A nanobody against an EthD family reductase

The target was an EthD family reductase from an Actinomycetes bacterium, possibly one domain of the full protein. Its binding site combined helices, a loop and a strand, with hydrophobic side chains lying beside two acidic ones.

Target sequence: MSKSMLLVLTNPVPGKEAEFEAWYEQQHVPEVLDIPGYVAASRWKKSHLVWPSGRPSVDQSRAALYTVEGDLEEAINALTSRVADGTIVLPDCIDIESIGITPYEFISDTE

Starting binder, a 120-residue nanobody: EVQLVESGGGLVQPGGSLRLSCTTSTSNFWLYSMGWYRQAPGKQRELVASISAPGDTNYADSMKGRFTISRDNARNTVFLEMNNLTTEDTAVYYCNAGFRLYSGKELDYWGQGTQVTVSS

Modelled complex:
Amino acid sequence: MSKSMLLVLTNPVPGKEAEFEAWYEQQHVPEVLDIPGYVAASRWKKSHLVWPSGRPSVDQSRAALYTVEGDLEEAINALTSRVADGTIVLPDCIDIESIGITPYEFISDTE
Amino acid sequence: EVQLVESGGGLVQPGGSLRLSCTTSTSNFWLYSMGWYRQAPGKQRELVASISAPGDTNYADSMKGRFTISRDNARNTVFLEMNNLTTEDTAVYYCNAGFRLYSGKELDYWGQGTQVTVSS
């Protein structure tokens, strides 16, 4: 069984952080987990701490990691189709232009 | 904030063909519905063709069979292939990017347009 991860980096619109957190947790994550293949999710907030020697940093303050089982291309198409046809609707509390989504394929677990 | 740049317009003889391109500045092109509109002198802007984010197309009745809209998500580009052109197709053609928010509010972005002239 293939295993993949979808890393979704996002920003709330400034001043709408509370709305963003409520929407993401109460509506968006459940909607994504209803898609065949999306089996788990975790959400992360960017730390205020800066890596001492690193220069590059992502611009987004939020991350969602979705575990995907099965065909990754089908899972990607299923998500994008639901956004496009209005089954999953994005609110005005998310900054559309800074959304970054990167699929990753499994290599190994440690412990 | 989203910028749209059209290209590919020009002068063509009746019966000829042109391919218009529109490149967008968004990093999330996959979210947008794209469209081509046109405006002839003294007329209102009218829809020519649209293509939704997943690729579903819609054409104005008078354009069916002659025009084809397509999109290349990897290059953030939408195309309009125009065939069998007539003088009535002479207009400025505008690229549009649209996105509907949950509230029902629509975000619309427009290019500056490209001139298509069909003349012998």

Numbering runs sequentially along each chain and follows no antibody scheme. Every structure and binding outcome here was predicted from a modeled interface, not measured.

All three of the binder's recognition loops (CDRs) reached the target at the start. CDR1 touched target Thr80, Val83 and Ile101 and hydrogen-bonded around target Glu97. CDR2 rested on target Ala84, and CDR3 lay along the target loop from Val89 to Asp92. Each design was built on the best one so far, called the current lead, and compared with it.

Design 1. With p.Tyr102Leu in CDR3, the modeled interface was likely better than that of the starting binder, and this design became the current lead. Like tyrosine, leucine lay against target Val89 and Pro91 and shared a backbone hydrogen bond with target Leu90. The unchanged contacts did not explain the gain, though a smaller aliphatic side chain may have suited this nonpolar patch better.

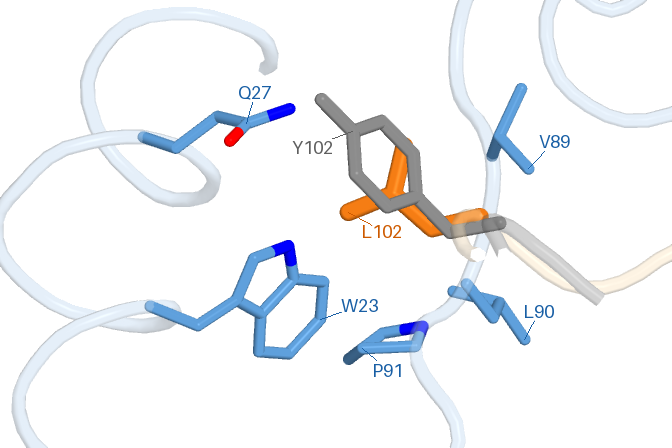
The p.Tyr102Leu substitution, old side chain gray and new one orange, with target Trp23, Gln27, Val89, Leu90 and Pro91 in blue. Only one of the repeated predictions is pictured each time, with dashes for its possible hydrogen bonds; only those that persist from model to model count as bonds in the text.

Design 2. Once p.Leu102Phe was introduced, the binder was predicted to bind far more loosely, so leucine stayed. The pose shifted, and phenylalanine met target Thr80 and Ile101 instead of the loop. Binder Ser27 lost its backbone hydrogen bond to target Glu97, and binder Asn28 lost its packing against target Ile99. Ring size alone could not explain this, since tyrosine had held the original pose.

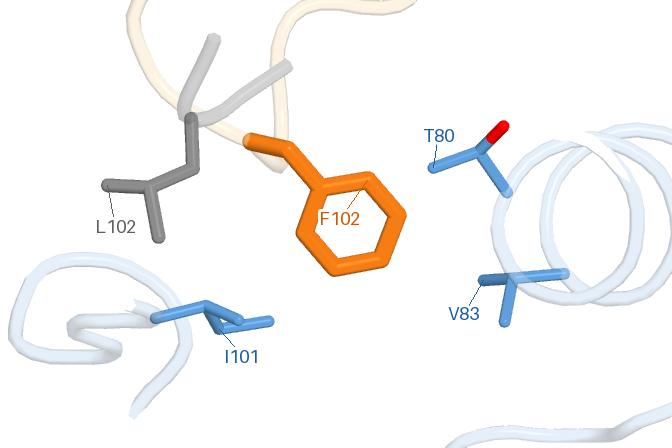
The p.Leu102Phe substitution, with the old binder laid onto the new pose near target Thr80, Val83 and Ile101.

Design 3. For p.Phe99His/p.Leu101Ile in CDR3, the predicted change in binding was a large decrease, and neither substitution was kept. Binder Phe99 had covered target Leu90 and Ile96, while binder Leu101 had leaned on target Asp92. The variant could not be placed reliably on the target. Histidine is more polar than phenylalanine, and isoleucine branches closer to the backbone than leucine, so either might have disturbed the fit.

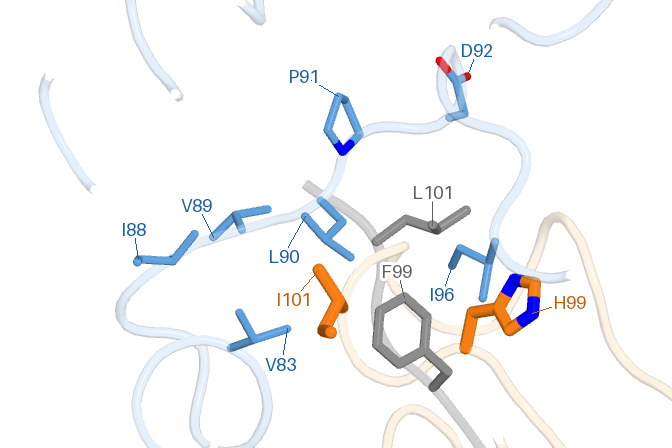
The p.Phe99His/p.Leu101Ile pair, with target residues including Leu90, Asp92 and Ile96.

Design 4. With p.Ala53Pro in CDR2, the modeled interface was likely about equal to that of the current lead, which kept alanine. Alanine had only grazed target Ala84, whereas proline sat against it. The fuller contact brought no evident benefit.

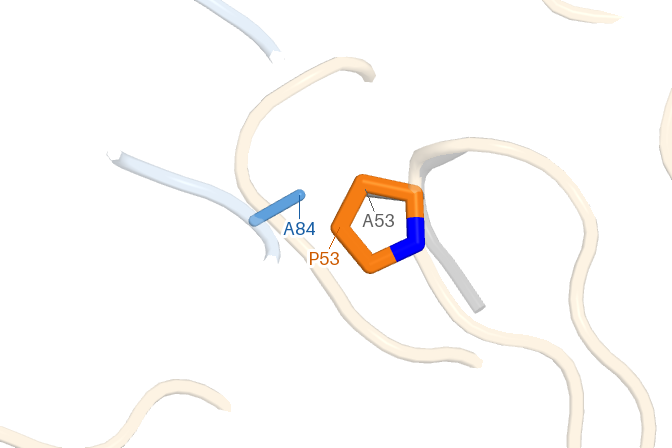
The p.Ala53Pro substitution beside target Ala84.

Design 5. Carrying p.Tyr32Phe/p.Glu106Lys, the binder was expected to bind much as before, and the pair was dropped. In CDR1, removing the tyrosine hydroxyl replaced a hydrogen bond to target Glu97 with a faint contact. Binder position 106, in CDR3, had no steady partner with either charge. The hydrogen bond therefore looked dispensable, although the charge reversal could have masked a loss.

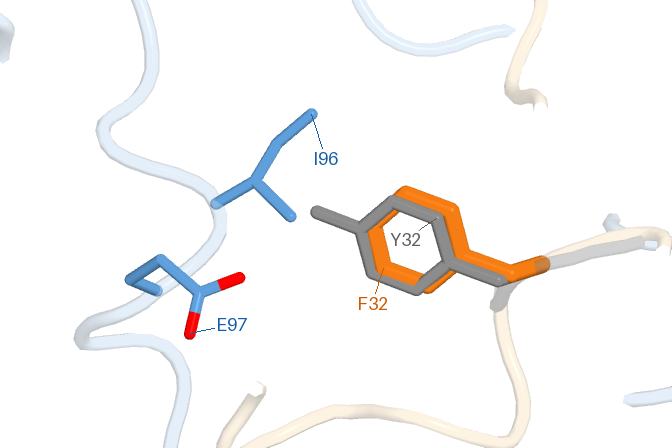
The p.Tyr32Phe substitution with target Ile96 and Glu97.

Design 6. For p.Leu102Lys, the predicted change in binding was essentially none, and leucine remained. Lysine preserved the contacts with target Val89, Leu90 and Pro91 and added a hydrogen bond to target Gln27. Binder Ser103 also gained one to target Asp92. Lysine's hydrocarbon stem probably stood in for leucine, while the new bonds may only have repaid the cost of displacing water.

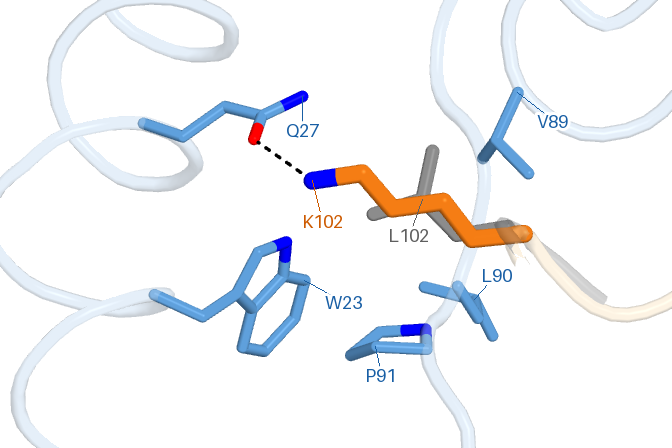
The p.Leu102Lys substitution with target Trp23, Gln27, Val89, Leu90 and Pro91.

Design 7. With p.Trp30Asp in CDR1, the modeled interface was likely far worse than that of the current lead, so tryptophan was retained. Its broad ring had spanned target Thr80, Val83 and Ile101, and with aspartate no dependable complex emerged. A short, charged side chain was presumably unable to cover that largely hydrophobic surface.

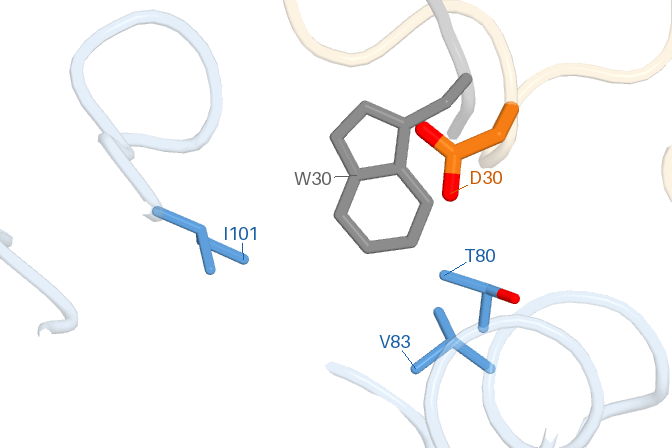
The p.Trp30Asp substitution with target Thr80, Val83 and Ile101.

Design 8. Once p.Thr26His entered CDR1, the binder was predicted to bind more loosely, and the substitution was discarded. Threonine had hydrogen-bonded to target Glu97, which histidine scarcely touched. The neighboring bond from the backbone of binder Ser27 to that glutamate also disappeared. A small hydroxyl side chain seemed to fit beside the carboxylate better than a ring did.

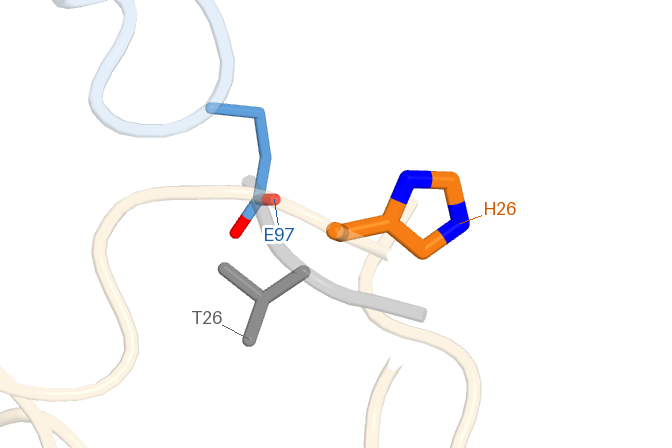
The p.Thr26His substitution beside target Glu97.

Design 9. For p.Asn28Gln/p.Leu102Met, computed binding showed no real change, and the current lead stood. In CDR1, Asn28 had hydrogen-bonded to the backbone of target Ile96 and Ile99. Glutamine kept only the bond to Ile99 but packed against both residues, while methionine reproduced leucine's contacts. Binder Ser27 gained a hydrogen bond to the backbone of target Glu97, and binder Ser103 gained one to target Asp92. Both substitutions conserved the original chemistry, which may explain why the pair was tolerated.

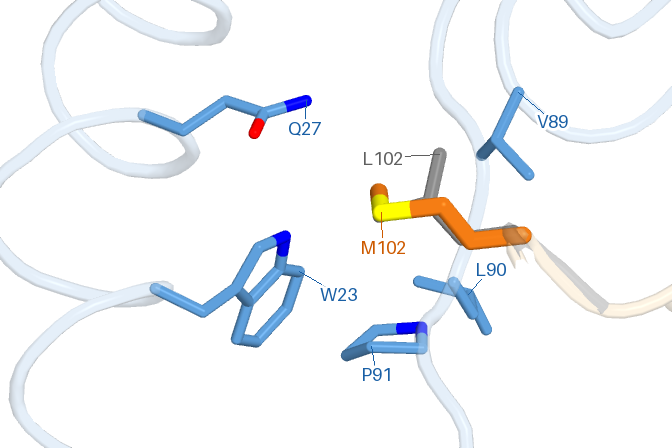
The p.Leu102Met substitution with target Trp23, Gln27, Val89, Leu90 and Pro91.

Design 10. With p.Asn28Arg, the modeled interface was likely much poorer than that of the current lead, and asparagine stayed. No trustworthy binding arrangement was found. Arginine can donate hydrogen bonds, but it was probably too long, or too costly to bury, where the small amide had met the backbone of target Ile96 and Ile99.

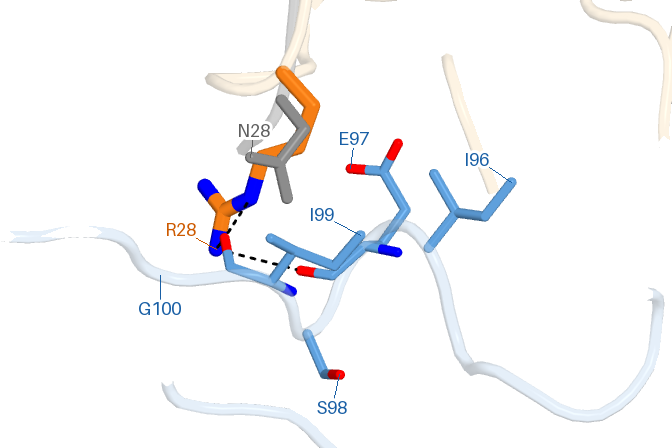
The p.Asn28Arg substitution with target residues Ile96 through Gly100.

Design 11. Given p.Asn28Ile, the binder was expected to bind far more loosely, and this design was also set aside. Again its position on the target was uncertain. Isoleucine is closer to asparagine in size, but its side chain cannot hydrogen-bond to the target backbone. Together with the glutamine and arginine results, this suggested a need for a neutral amide.

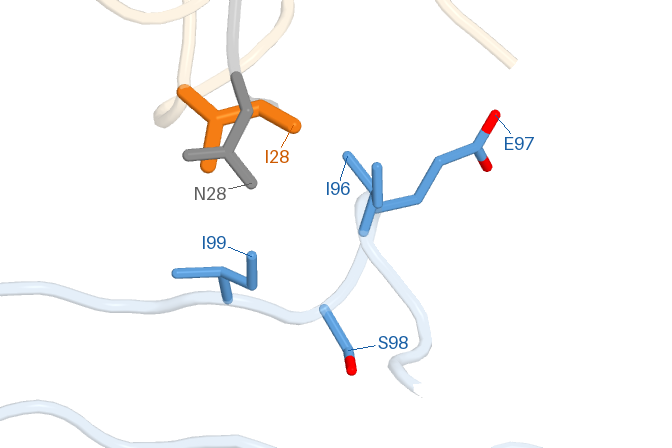
The p.Asn28Ile substitution with target residues Ile96 through Ile99.

Design 12. For p.Phe99His/p.Leu102Pro, the predicted change in binding was negligible, and neither was carried forward. Histidine kept the contact with target Ile96 but lost Leu90. Proline still touched target Val89 and Pro91 but, lacking an amide hydrogen, made no backbone bond to Leu90. Binder Ser27 lost its backbone bond to target Glu97, while binder Ser103 bonded to target Asp92 through both backbone and side chain, perhaps compensating. The tolerance of histidine here cast suspicion on p.Leu101Ile in design 3, although that substitution was never tested alone.

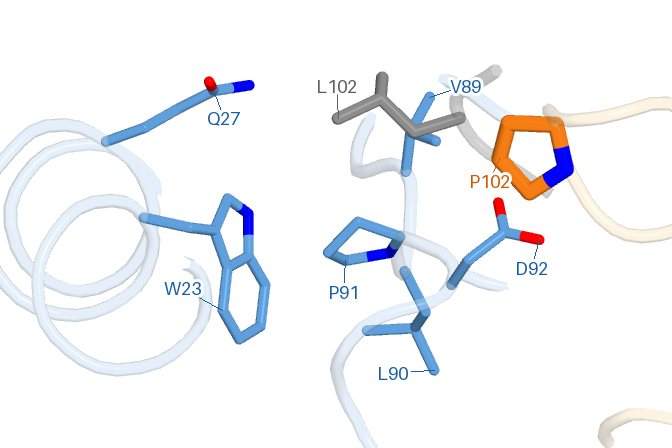
The p.Leu102Pro substitution with target Trp23, Gln27 and Val89 through Asp92.

Design 13. With p.Pro54Ala in CDR2, the modeled interface was likely better than that of the current lead, and the substitution joined p.Tyr102Leu. Proline had rested against target Ala84, whereas alanine only brushed it, so the contacts did not account for the improvement. Releasing proline's backbone constraint may have let the loop settle more comfortably.

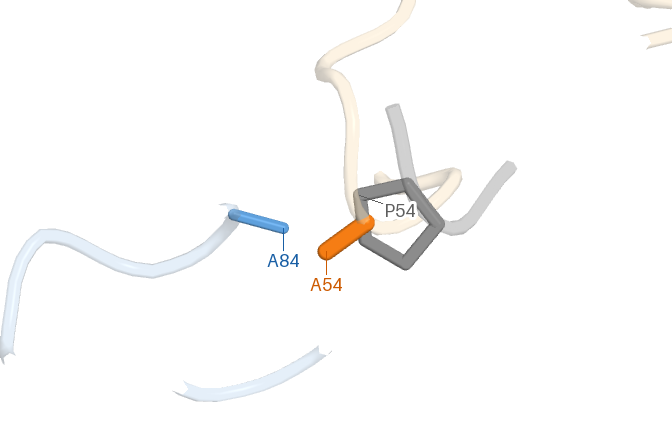
The p.Pro54Ala substitution beside target Ala84.

Design 14. Once p.Leu102Arg/p.Ser103Pro was introduced, the binder was predicted to bind more loosely, and the pair was rejected. Arginine formed a salt bridge with target Asp92 but gave up leucine's contacts with target Val89, Leu90 and Pro91 and approached the like charge of target Lys16. Proline lost serine's slight contact with Asp92. Binder Tyr32 and Leu107 gained packing against target Ile96, apparently too little to offset the losses. Neither substitution could be blamed alone.

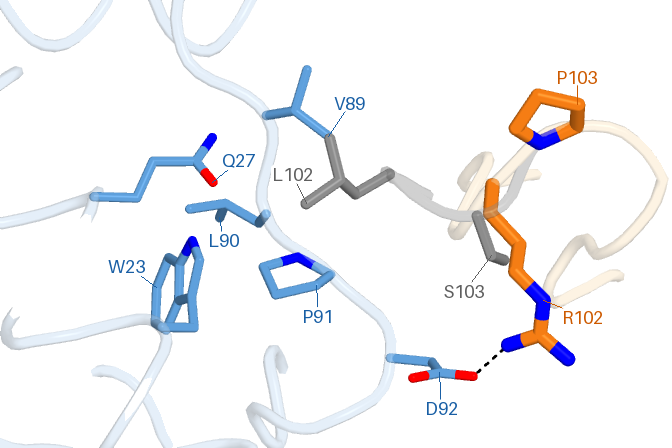
The p.Leu102Arg/p.Ser103Pro pair with target Trp23, Gln27 and Val89 through Asp92.

Design 15. For p.Phe99Met/p.Lys105Arg in CDR3, the predicted change in binding was an increase, and both entered the current lead. Methionine held on to target Ile96 but not Leu90. Lysine had lacked a steady partner, whereas arginine formed a salt bridge with target Asp92. Binder Ser103 also hydrogen-bonded to that aspartate, and binder Ala54 settled against target Ala84. Pairing the acid while leaving binder Leu102 in place was a plausible source of the gain, but the two substitutions were not separated.

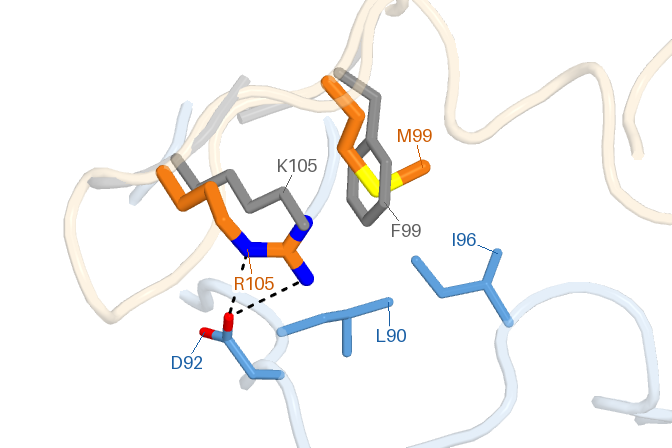
The p.Phe99Met/p.Lys105Arg pair with target Leu90, Asp92 and Ile96.

Design 16. With p.Met34Leu in CDR1, the modeled interface was likely on a par with that of the current lead, which kept methionine. Neither side chain made a lasting contact with the target, consistent with a conservative change away from the interface.

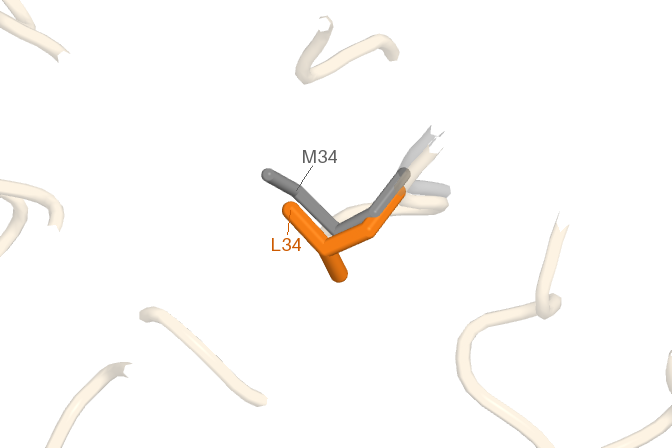
The p.Met34Leu substitution, with no target residue close enough to be drawn.

The best design overall was design 15, which carried p.Pro54Ala/p.Phe99Met/p.Tyr102Leu/p.Lys105Arg. Its interface was modeled with confidence, and it was predicted to bind far better than the starting nanobody.

Final sequence: EVQLVESGGGLVQPGGSLRLSCTTSTSNFWLYSMGWYRQAPGKQRELVASISAAGDTNYADSMKGRFTISRDNARNTVFLEMNNLTTEDTAVYYCNAGMRLLSGRELDYWGQGTQVTVSS

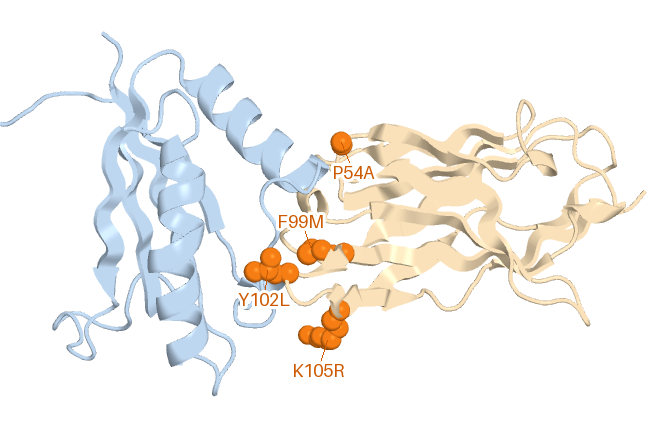
The whole final complex, with the target pale blue, the binder pale orange and the side chains that differ from the start as orange spheres.

Against this target, the predictions favored a CDR1 that combined hydrophobic cover with closely fitted hydrogen bonds. That meant tryptophan at binder position 30 over target Thr80 and Val83, a neutral amide at 28 facing the target backbone around Ile99, and threonine at 26 beside target Glu97. In CDR2, they preferred alanine to proline at 54, next to target Ala84.

In CDR3, they favored an aliphatic side chain at binder position 102 against target Val89 and Pro91, with leucine and lysine about equal. They also favored methionine at 99 on target Ile96 together with arginine at 105, which joined binder Leu101 and Ser103 around target Asp92.

The predictions argued against aromatic rings at binder position 102, aspartate at 30, histidine at 26, and arginine or isoleucine at 28, as well as the pairs p.Phe99His/p.Leu101Ile and p.Leu102Arg/p.Ser103Pro. Extra polar contacts did not guarantee better predicted binding, and a salt bridge to target Asp92 accompanied a gain only when the neighboring hydrophobic contacts at Val89 and Pro91 were preserved.